User: A tryptophan on a target helix, with another a turn away, marks this site on a response regulatory domain-containing protein. How does this 64-residue minibinder meet it?

Target: MTMTSDRPDAKAVAGHHSGDDLVPAQAGAPGDHEDPRLSGSEPVSGPRPISVLLYSDDMDTRAKVRMAIGKRLAVDLPPVEWTECATPPAVISAVDAGGFDVLVLDGEAVPAGGMGLCRQLKEEIFECPPIVVLTGRPQDAWLATWSRADAAVAHPLDPRALAEAITVLARRRRG

Starting binder: RRERYKRLRGNWPYVPSLFRELVKELTPEQLEEVEKADADEIEDLFEEFMGEPIEDLVKEFIAQ

Folding the sequences together gives this model.
Amino acid sequence: MTMTSDRPDAKAVAGHHSGDDLVPAQAGAPGDHEDPRLSGSEPVSGPRPISVLLYSDDMDTRAKVRMAIGKRLAVDLPPVEWTECATPPAVISAVDAGGFDVLVLDGEAVPAGGMGLCRQLKEEIFECPPIVVLTGRPQDAWLATWSRADAAVAHPLDPRALAEAITVLARRRRG
Amino acid sequence: RRERYKRLRGNWPYVPSLFRELVKELTPEQLEEVEKADADEIEDLFEEFMGEPIEDLVKEFIAQ
């Protein structure tokens, strides 16, 4: 039996990204709602931002995720602070440092997909944060099952489904 | 099974790519079993269907 190789092309986006988001999104959610807790005059109880790690080698994918979520997951939650990673070593290093509420891993990332990385983190990281994997198609749900992800959202990303998945896991993590 | 996970350490990122290649060789009935299985069962099924431990399949896949 000959196993057919279909390895993804190596797309080297190693070591050149800003691993931590050095300019956190500190702005409250302006505009659409008037919520006294979001006016900027009073820190919210439990004031830390919702810290989310976002992994993909593709910066357009990372931008789509951030745009789908906006500044807040919900009016009663602090703003989201993103830490973007383009490589698995950056993810492992950031997760080892701690402090994340949710990890979002792109299962379609190349050369190393987020579902294998998800499984590695779940097996190796003490008290691993909850993980959302982004899948390539809905029929790949069994791969997300194998990865032990806490949630899966398929491409093309539905902003509502993505926000809901992250919000549920963030509340569980903090609560 | 748990020993298998320890031997795969460092190679976890390749396992989904390997699995996607292996599913191309499955019958519809075998694929249905994989799609209904839990995480531990998926690995057992691939080992059963391919006749090799996952760690050997991964090493062969990477060596290509």

Advisor: That tryptophan is W146, and its neighbour is W142. Binder helices 2 to 4 gather around them, while helix 1 reaches target E123 and E124. Every structure and effect on binding here comes from computation, not experiment.

User: In the binder, V15 touches target W146, F19 touches W142, L143 and W146, and E35 touches W142. True or false: V15I, F19L and E35Q together weaken binding.

Advisor: False, predicted binding strengthens, and this variant becomes the current lead. On helix 2, I15 and L19 keep the same partners, while Q35 only grazes W142. These aliphatic side chains may fit the tryptophans better, though no replacement can be credited alone.

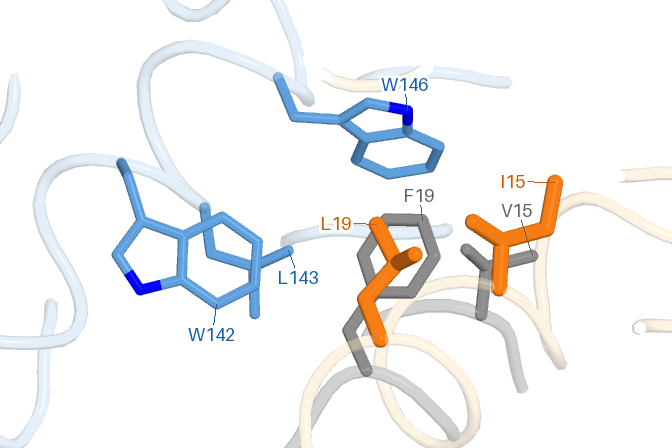
Binder F19L and V15I, old side chains gray and new orange, with target W142, L143 and W146 in blue. Only one of the repeated predictions is pictured each time, with dashes for its possible hydrogen bonds; the text counts only contacts that most of the models share.

User: Binder Y5 contacts target E123 and E124; W12 contacts R119, Q120, E123 and W146; P16 contacts M115, G116, L143 and W146. If Y5N, W12Q and P16K were made, would binding suffer?

Advisor: Yes, it is predicted to suffer. N5 scarcely reaches the target, Q12 hydrogen-bonds to E123 but leaves W146, and K16 keeps only L143 and W146. Trading rings for polar side chains probably costs packing.

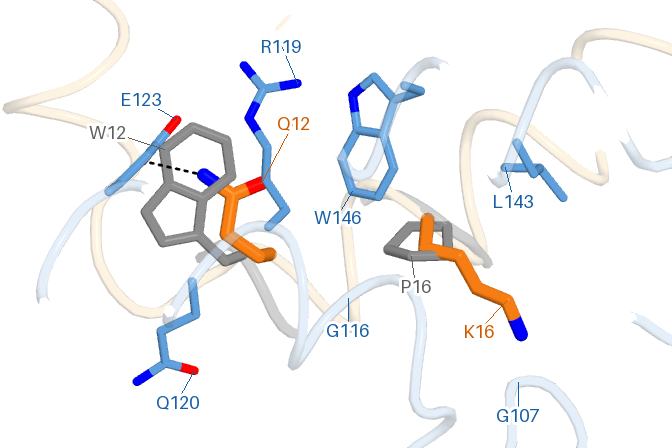
Binder W12Q and P16K near target G116, R119, E123 and W146.

User: Binder W12 and L19 both lean on target W146, and loop residue D40 pairs with R148. Would you expect W12E, L19Y and D40E to loosen the hold?

Advisor: Yes, the modelled hold loosens greatly. Y19 and E40 retain their partners, but E12 touches just G116 and Q120. Losing the indole that spanned R119 and W146 is a plausible cause, though the bulkier tyrosine may contribute.

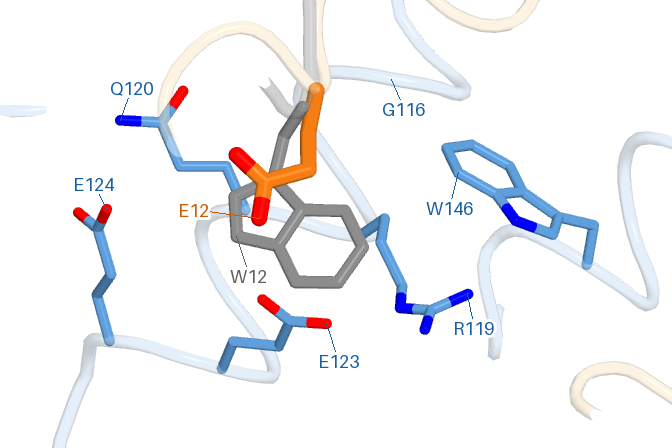
Binder W12E near target G116, R119, Q120 and W146.

User: Binder W12, I15 and E43 all touch target W146; E43, on helix 4, also hydrogen-bonds to it and pairs with R119. True or false: W12Q, I15L and E43F make a weaker binder.

Advisor: True, much weaker in the prediction. L15 and F43 still touch W146, while Q12 turns to G116. Phenylalanine can supply neither the salt bridge nor the hydrogen bond, which likely compounds the loss of the binder's tryptophan.

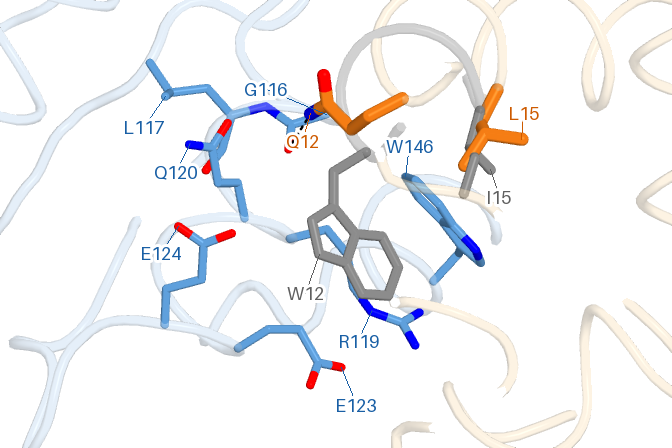
Binder W12Q and I15L near target G116, R119 and W146.

User: Binder L19 lies against target W142, L143 and W146, V23 against W142, and loop residue A39 against W146 and R148. Would binding suffer with L19F, V23L and A39K?

Advisor: Yes, computed binding suffers badly. F19 loses L143, L23 stays on W142, and K39 trades W146 for T145, its backbone hydrogen-bonding to R148. Each replacement adds bulk, so crowding around the tryptophans is possible.

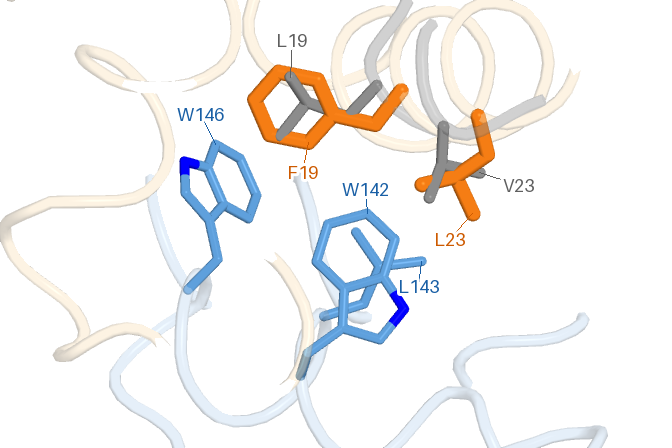
Binder L19F and V23L against target W142, L143 and W146.

User: Binder I15 rests on target W146, and V23 on W142. Would you expect I15V and V23T to loosen the hold?

Advisor: Yes, it is predicted to loosen. Both positions keep their partners, although binder A39 slips from W146 to T145. Valine offers less nonpolar surface and threonine brings a hydroxyl beside an aromatic ring, and either could matter.

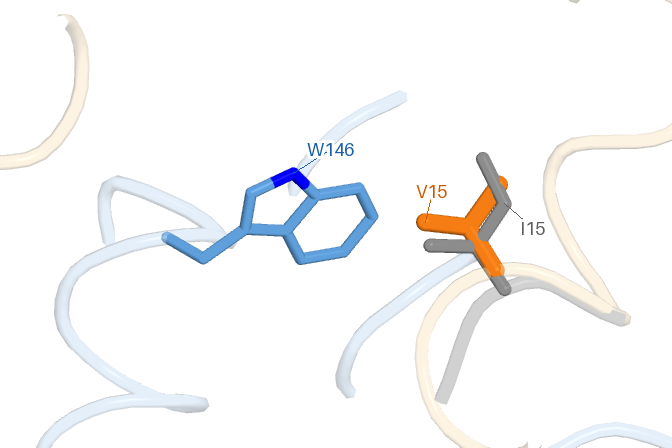
Binder I15V beside target W146, with the old binder laid onto the new pose.

User: On binder helix 2, P16 and L19 touch target L143 and W146, while R20 forms salt bridges with E108 and D140. True or false: P16S, L19F and R20H weaken binding.

Advisor: True, predicted binding falls sharply. S16 hydrogen-bonds to the G116 backbone but leaves W146, F19 keeps leucine's partners, and H20 touches only L143. Histidine, shorter and mostly neutral, seems a poor substitute for arginine between these acids.

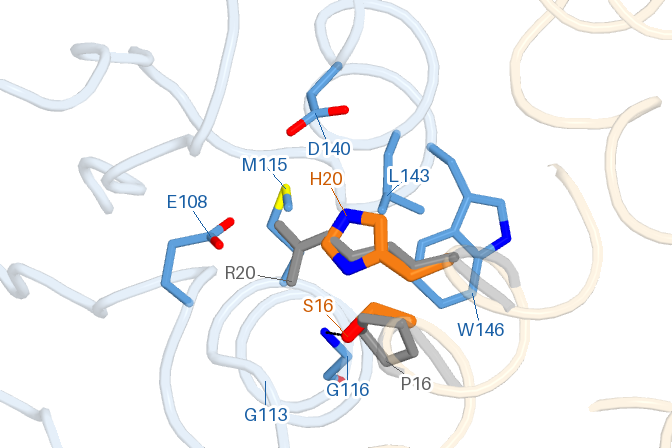
Binder P16S and R20H near target E108, G116, D140 and L143, with the old binder laid onto the new pose.

User: Binder V23 and, on helix 3, V34 sit against target W142, which Q35 just brushes. If V23M, V34W and Q35V were made, would binding suffer?

Advisor: Yes, heavily, in the model. M23 and W34 still meet W142, M23 adds Q139, and V35 remains marginal; binder Y5 loses E124. The contacts hardly explain so large a drop, though the bigger side chains may fit poorly.

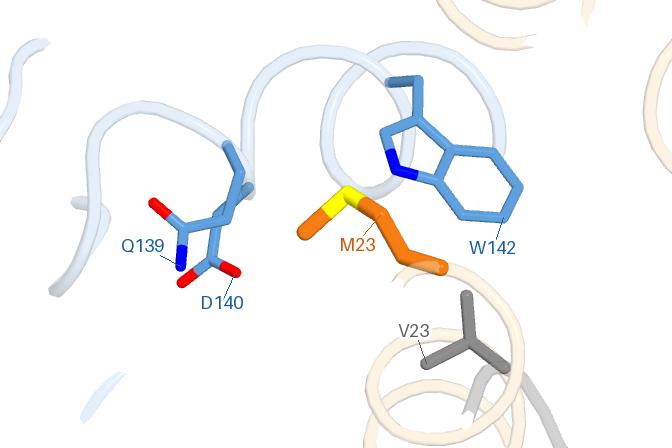
Binder V23M near target Q139, D140 and W142.

User: Binder R1 has no lasting target contact, and I42 on helix 4 touches W142, T145 and W146. Would you expect R1S and I42H to loosen the hold?

Advisor: No, the predicted hold tightens, making this variant the current lead. S1 stays free, and H42 touches T145 and W146. Elsewhere, binder R2 and W12 gain hydrogen bonds to the target backbone and R9 pairs with E124, while P16 leaves M115 and G116. Histidine may let the binder settle differently.

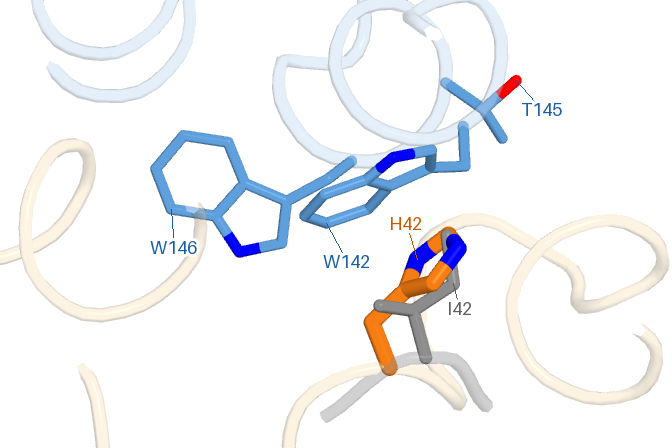
Binder I42H beside target W142, T145 and W146.

User: Binder H42 now touches target T145 and W146, while M50 and V58 lack steady target contacts. True or false: H42I, M50L and V58I make a weaker binder.

Advisor: True, by a wide computed margin. I42 touches W142 and W146, and L50 and I58 remain off the interface. Binder R2 and R9 lose their salt bridges to E123 and E124, suggesting that position 42 influences how helix 1 sits.

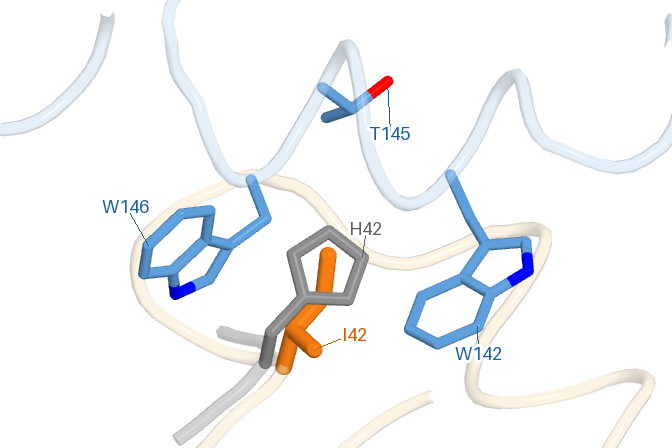
Binder H42I beside target W142, T145 and W146.

User: Binder K6 in helix 1, G10 in a loop and E32 in helix 3 have no steady partners on the target. Would binding suffer with K6L, G10P and E32A?

Advisor: No, predicted binding actually improves, and this variant becomes the current lead. The new residues also stay clear of the target, so contacts don't explain the gain. Proline might stiffen the loop, and leucine and alanine suit helices.

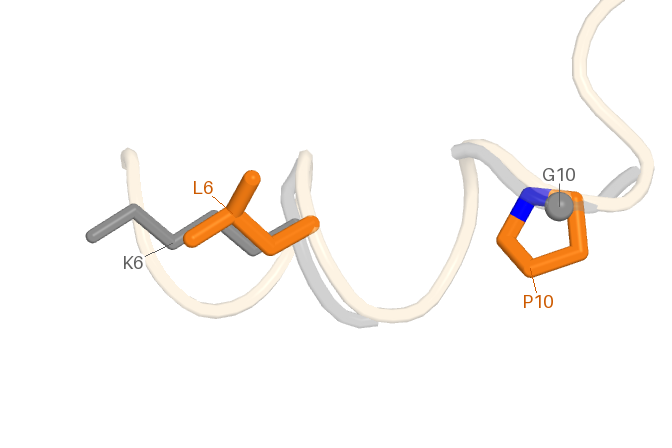
Binder K6L and G10P, with no target residue near enough to draw.

User: Binder V23 meets target W142, H42 meets T145 and W146, and V58 in helix 5 is off the interface. Would you expect V23L, H42I and V58I to loosen the hold?

Advisor: Yes, the modelled hold loosens. L23 keeps W142 and I42 adds it, but binder R2 loses its bonds to E123, and Y5 its hydrogen bond to E124. Again isoleucine at 42 accompanies a less engaged helix 1, although both reversions also carry V58I.

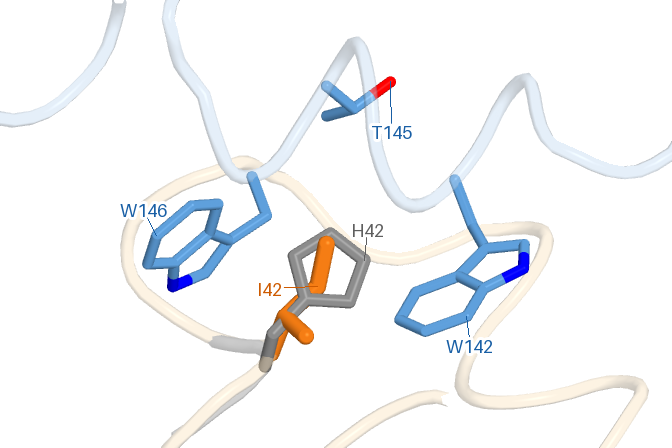
Binder H42I with target W142, T145 and W146.

User: Binder W12 hydrogen-bonds to the target's G116 backbone and lies against R119 and W146; Y14 and E41 make no lasting contact. True or false: W12L, Y14H and E41G weaken binding.

Advisor: True, predicted binding is far weaker, and the binder cannot be placed reliably, so its new contacts are unknown. Leucine lacks the indole's breadth and hydrogen-bond donor, and glycine may destabilize helix 4.

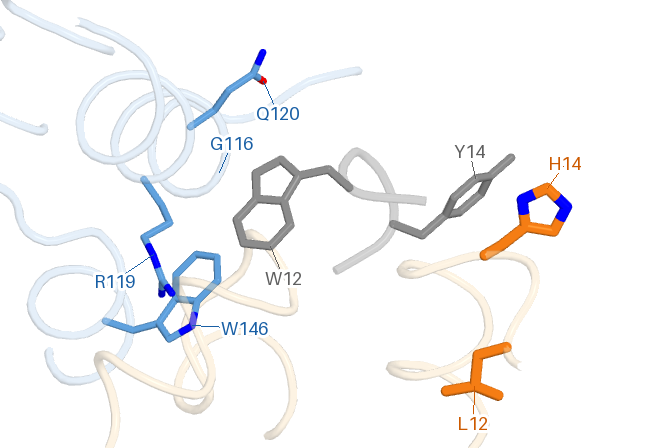
Binder W12L and Y14H near target G116, R119 and W146, with the variant laid onto the earlier design's pose.

User: Binder L19 touches both target tryptophans, R20 pairs with E108 and D140, and F46 on helix 4 touches W142. If L19A, R20Q and F46N were made, would binding suffer?

Advisor: Yes, it is expected to suffer severely, and no trustworthy arrangement emerges. Presumably the replacements strip nonpolar cover from the tryptophans while removing the charge that matched the acids.

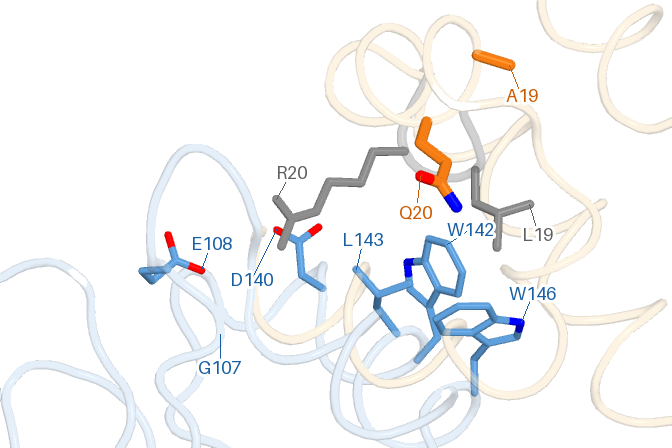
Binder R20Q and L19A near target E108, D140, W142 and W146, with the variant overlaid on the earlier design's pose.

User: Binder I15 touches target W146, D40 pairs with R148, and F46 touches W142. Would you expect I15P, D40S and F46N to loosen the hold?

Advisor: Yes, the computed hold loosens drastically, leaving the binder's position uncertain. Proline may distort helix 2, serine cannot form a salt bridge, and asparagine is an unlikely stand-in for an aromatic ring.

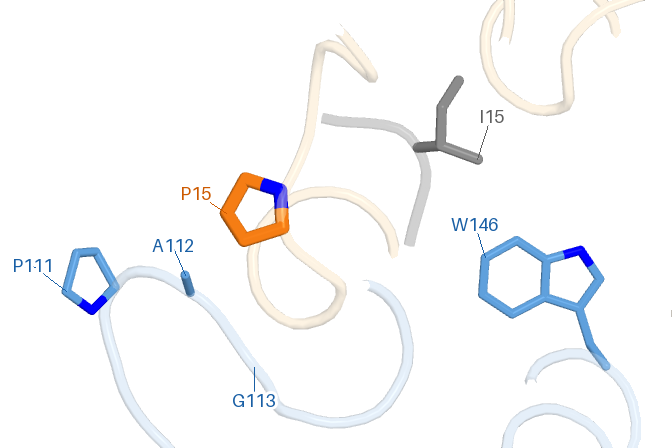
Binder I15P near target A112 and W146, with the variant overlaid on the earlier design's pose.

User: Binder Y5 touches target Q120 and E123 and hydrogen-bonds to E124, loop residue A37 grazes T145, and F46 meets W142. True or false: Y5F, A37T and F46S make a weaker binder.

Advisor: True, far weaker by prediction, with a pose too doubtful to read contacts from. Phenylalanine lacks tyrosine's hydroxyl, and serine may leave a gap beside W142. Every variant making position 46 polar fares badly, though none isolates that replacement.

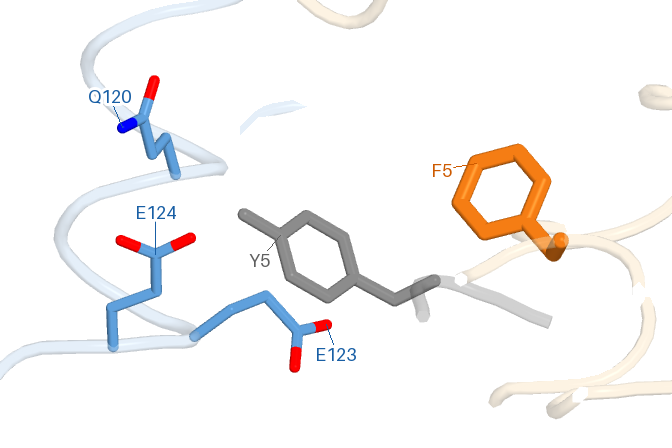
Binder Y5F near target Q120, E123 and E124, with the variant laid onto the earlier design's pose.

User: Which design comes out best overall?

Advisor: The current lead, predicted to bind far better than the start, with a confidently modelled interface. It carries R1S, K6L, G10P, V15I, F19L, E32A, E35Q and I42H.

Its sequence: SRERYLRLRPNWPYIPSLLRELVKELTPEQLAEVQKADADEHEDLFEEFMGEPIEDLVKEFIAQ

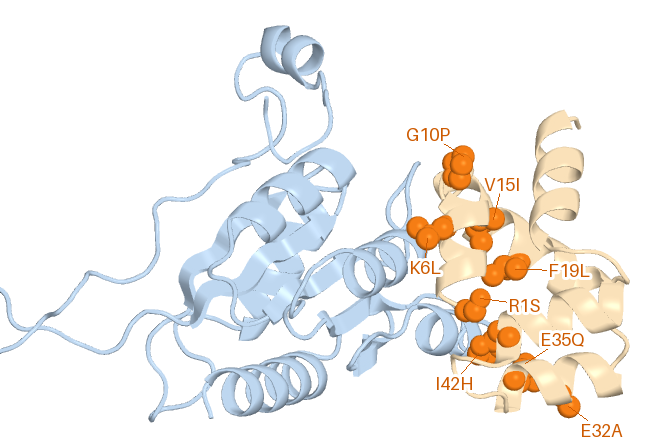
The whole final complex, target pale blue and binder pale orange, with side chains that differ from the start as orange spheres.

User: What does this target want from a binder?

Advisor: The predictions favor snug, mostly nonpolar cover for its tryptophans: binder W12, I15, P16 and L19 against W146, and L19, V23, V34 and F46 against W142. At 42, beside target T145 and W146, they favor variants with histidine over those with isoleucine.

Around that patch, they favor complementary charges: binder R20 with target E108 and D140, D40 with R148, and E43 with R119. On helix 1, R2, R9 and the hydrogen-bonding Y5 engage target E123 and E124.

Because replacements come in groups, each preference is an inference. Still, the predictions argue against losing the indole at 12, making 46 polar, removing those charges, or adding bulk at 19, 23, 34 and 39.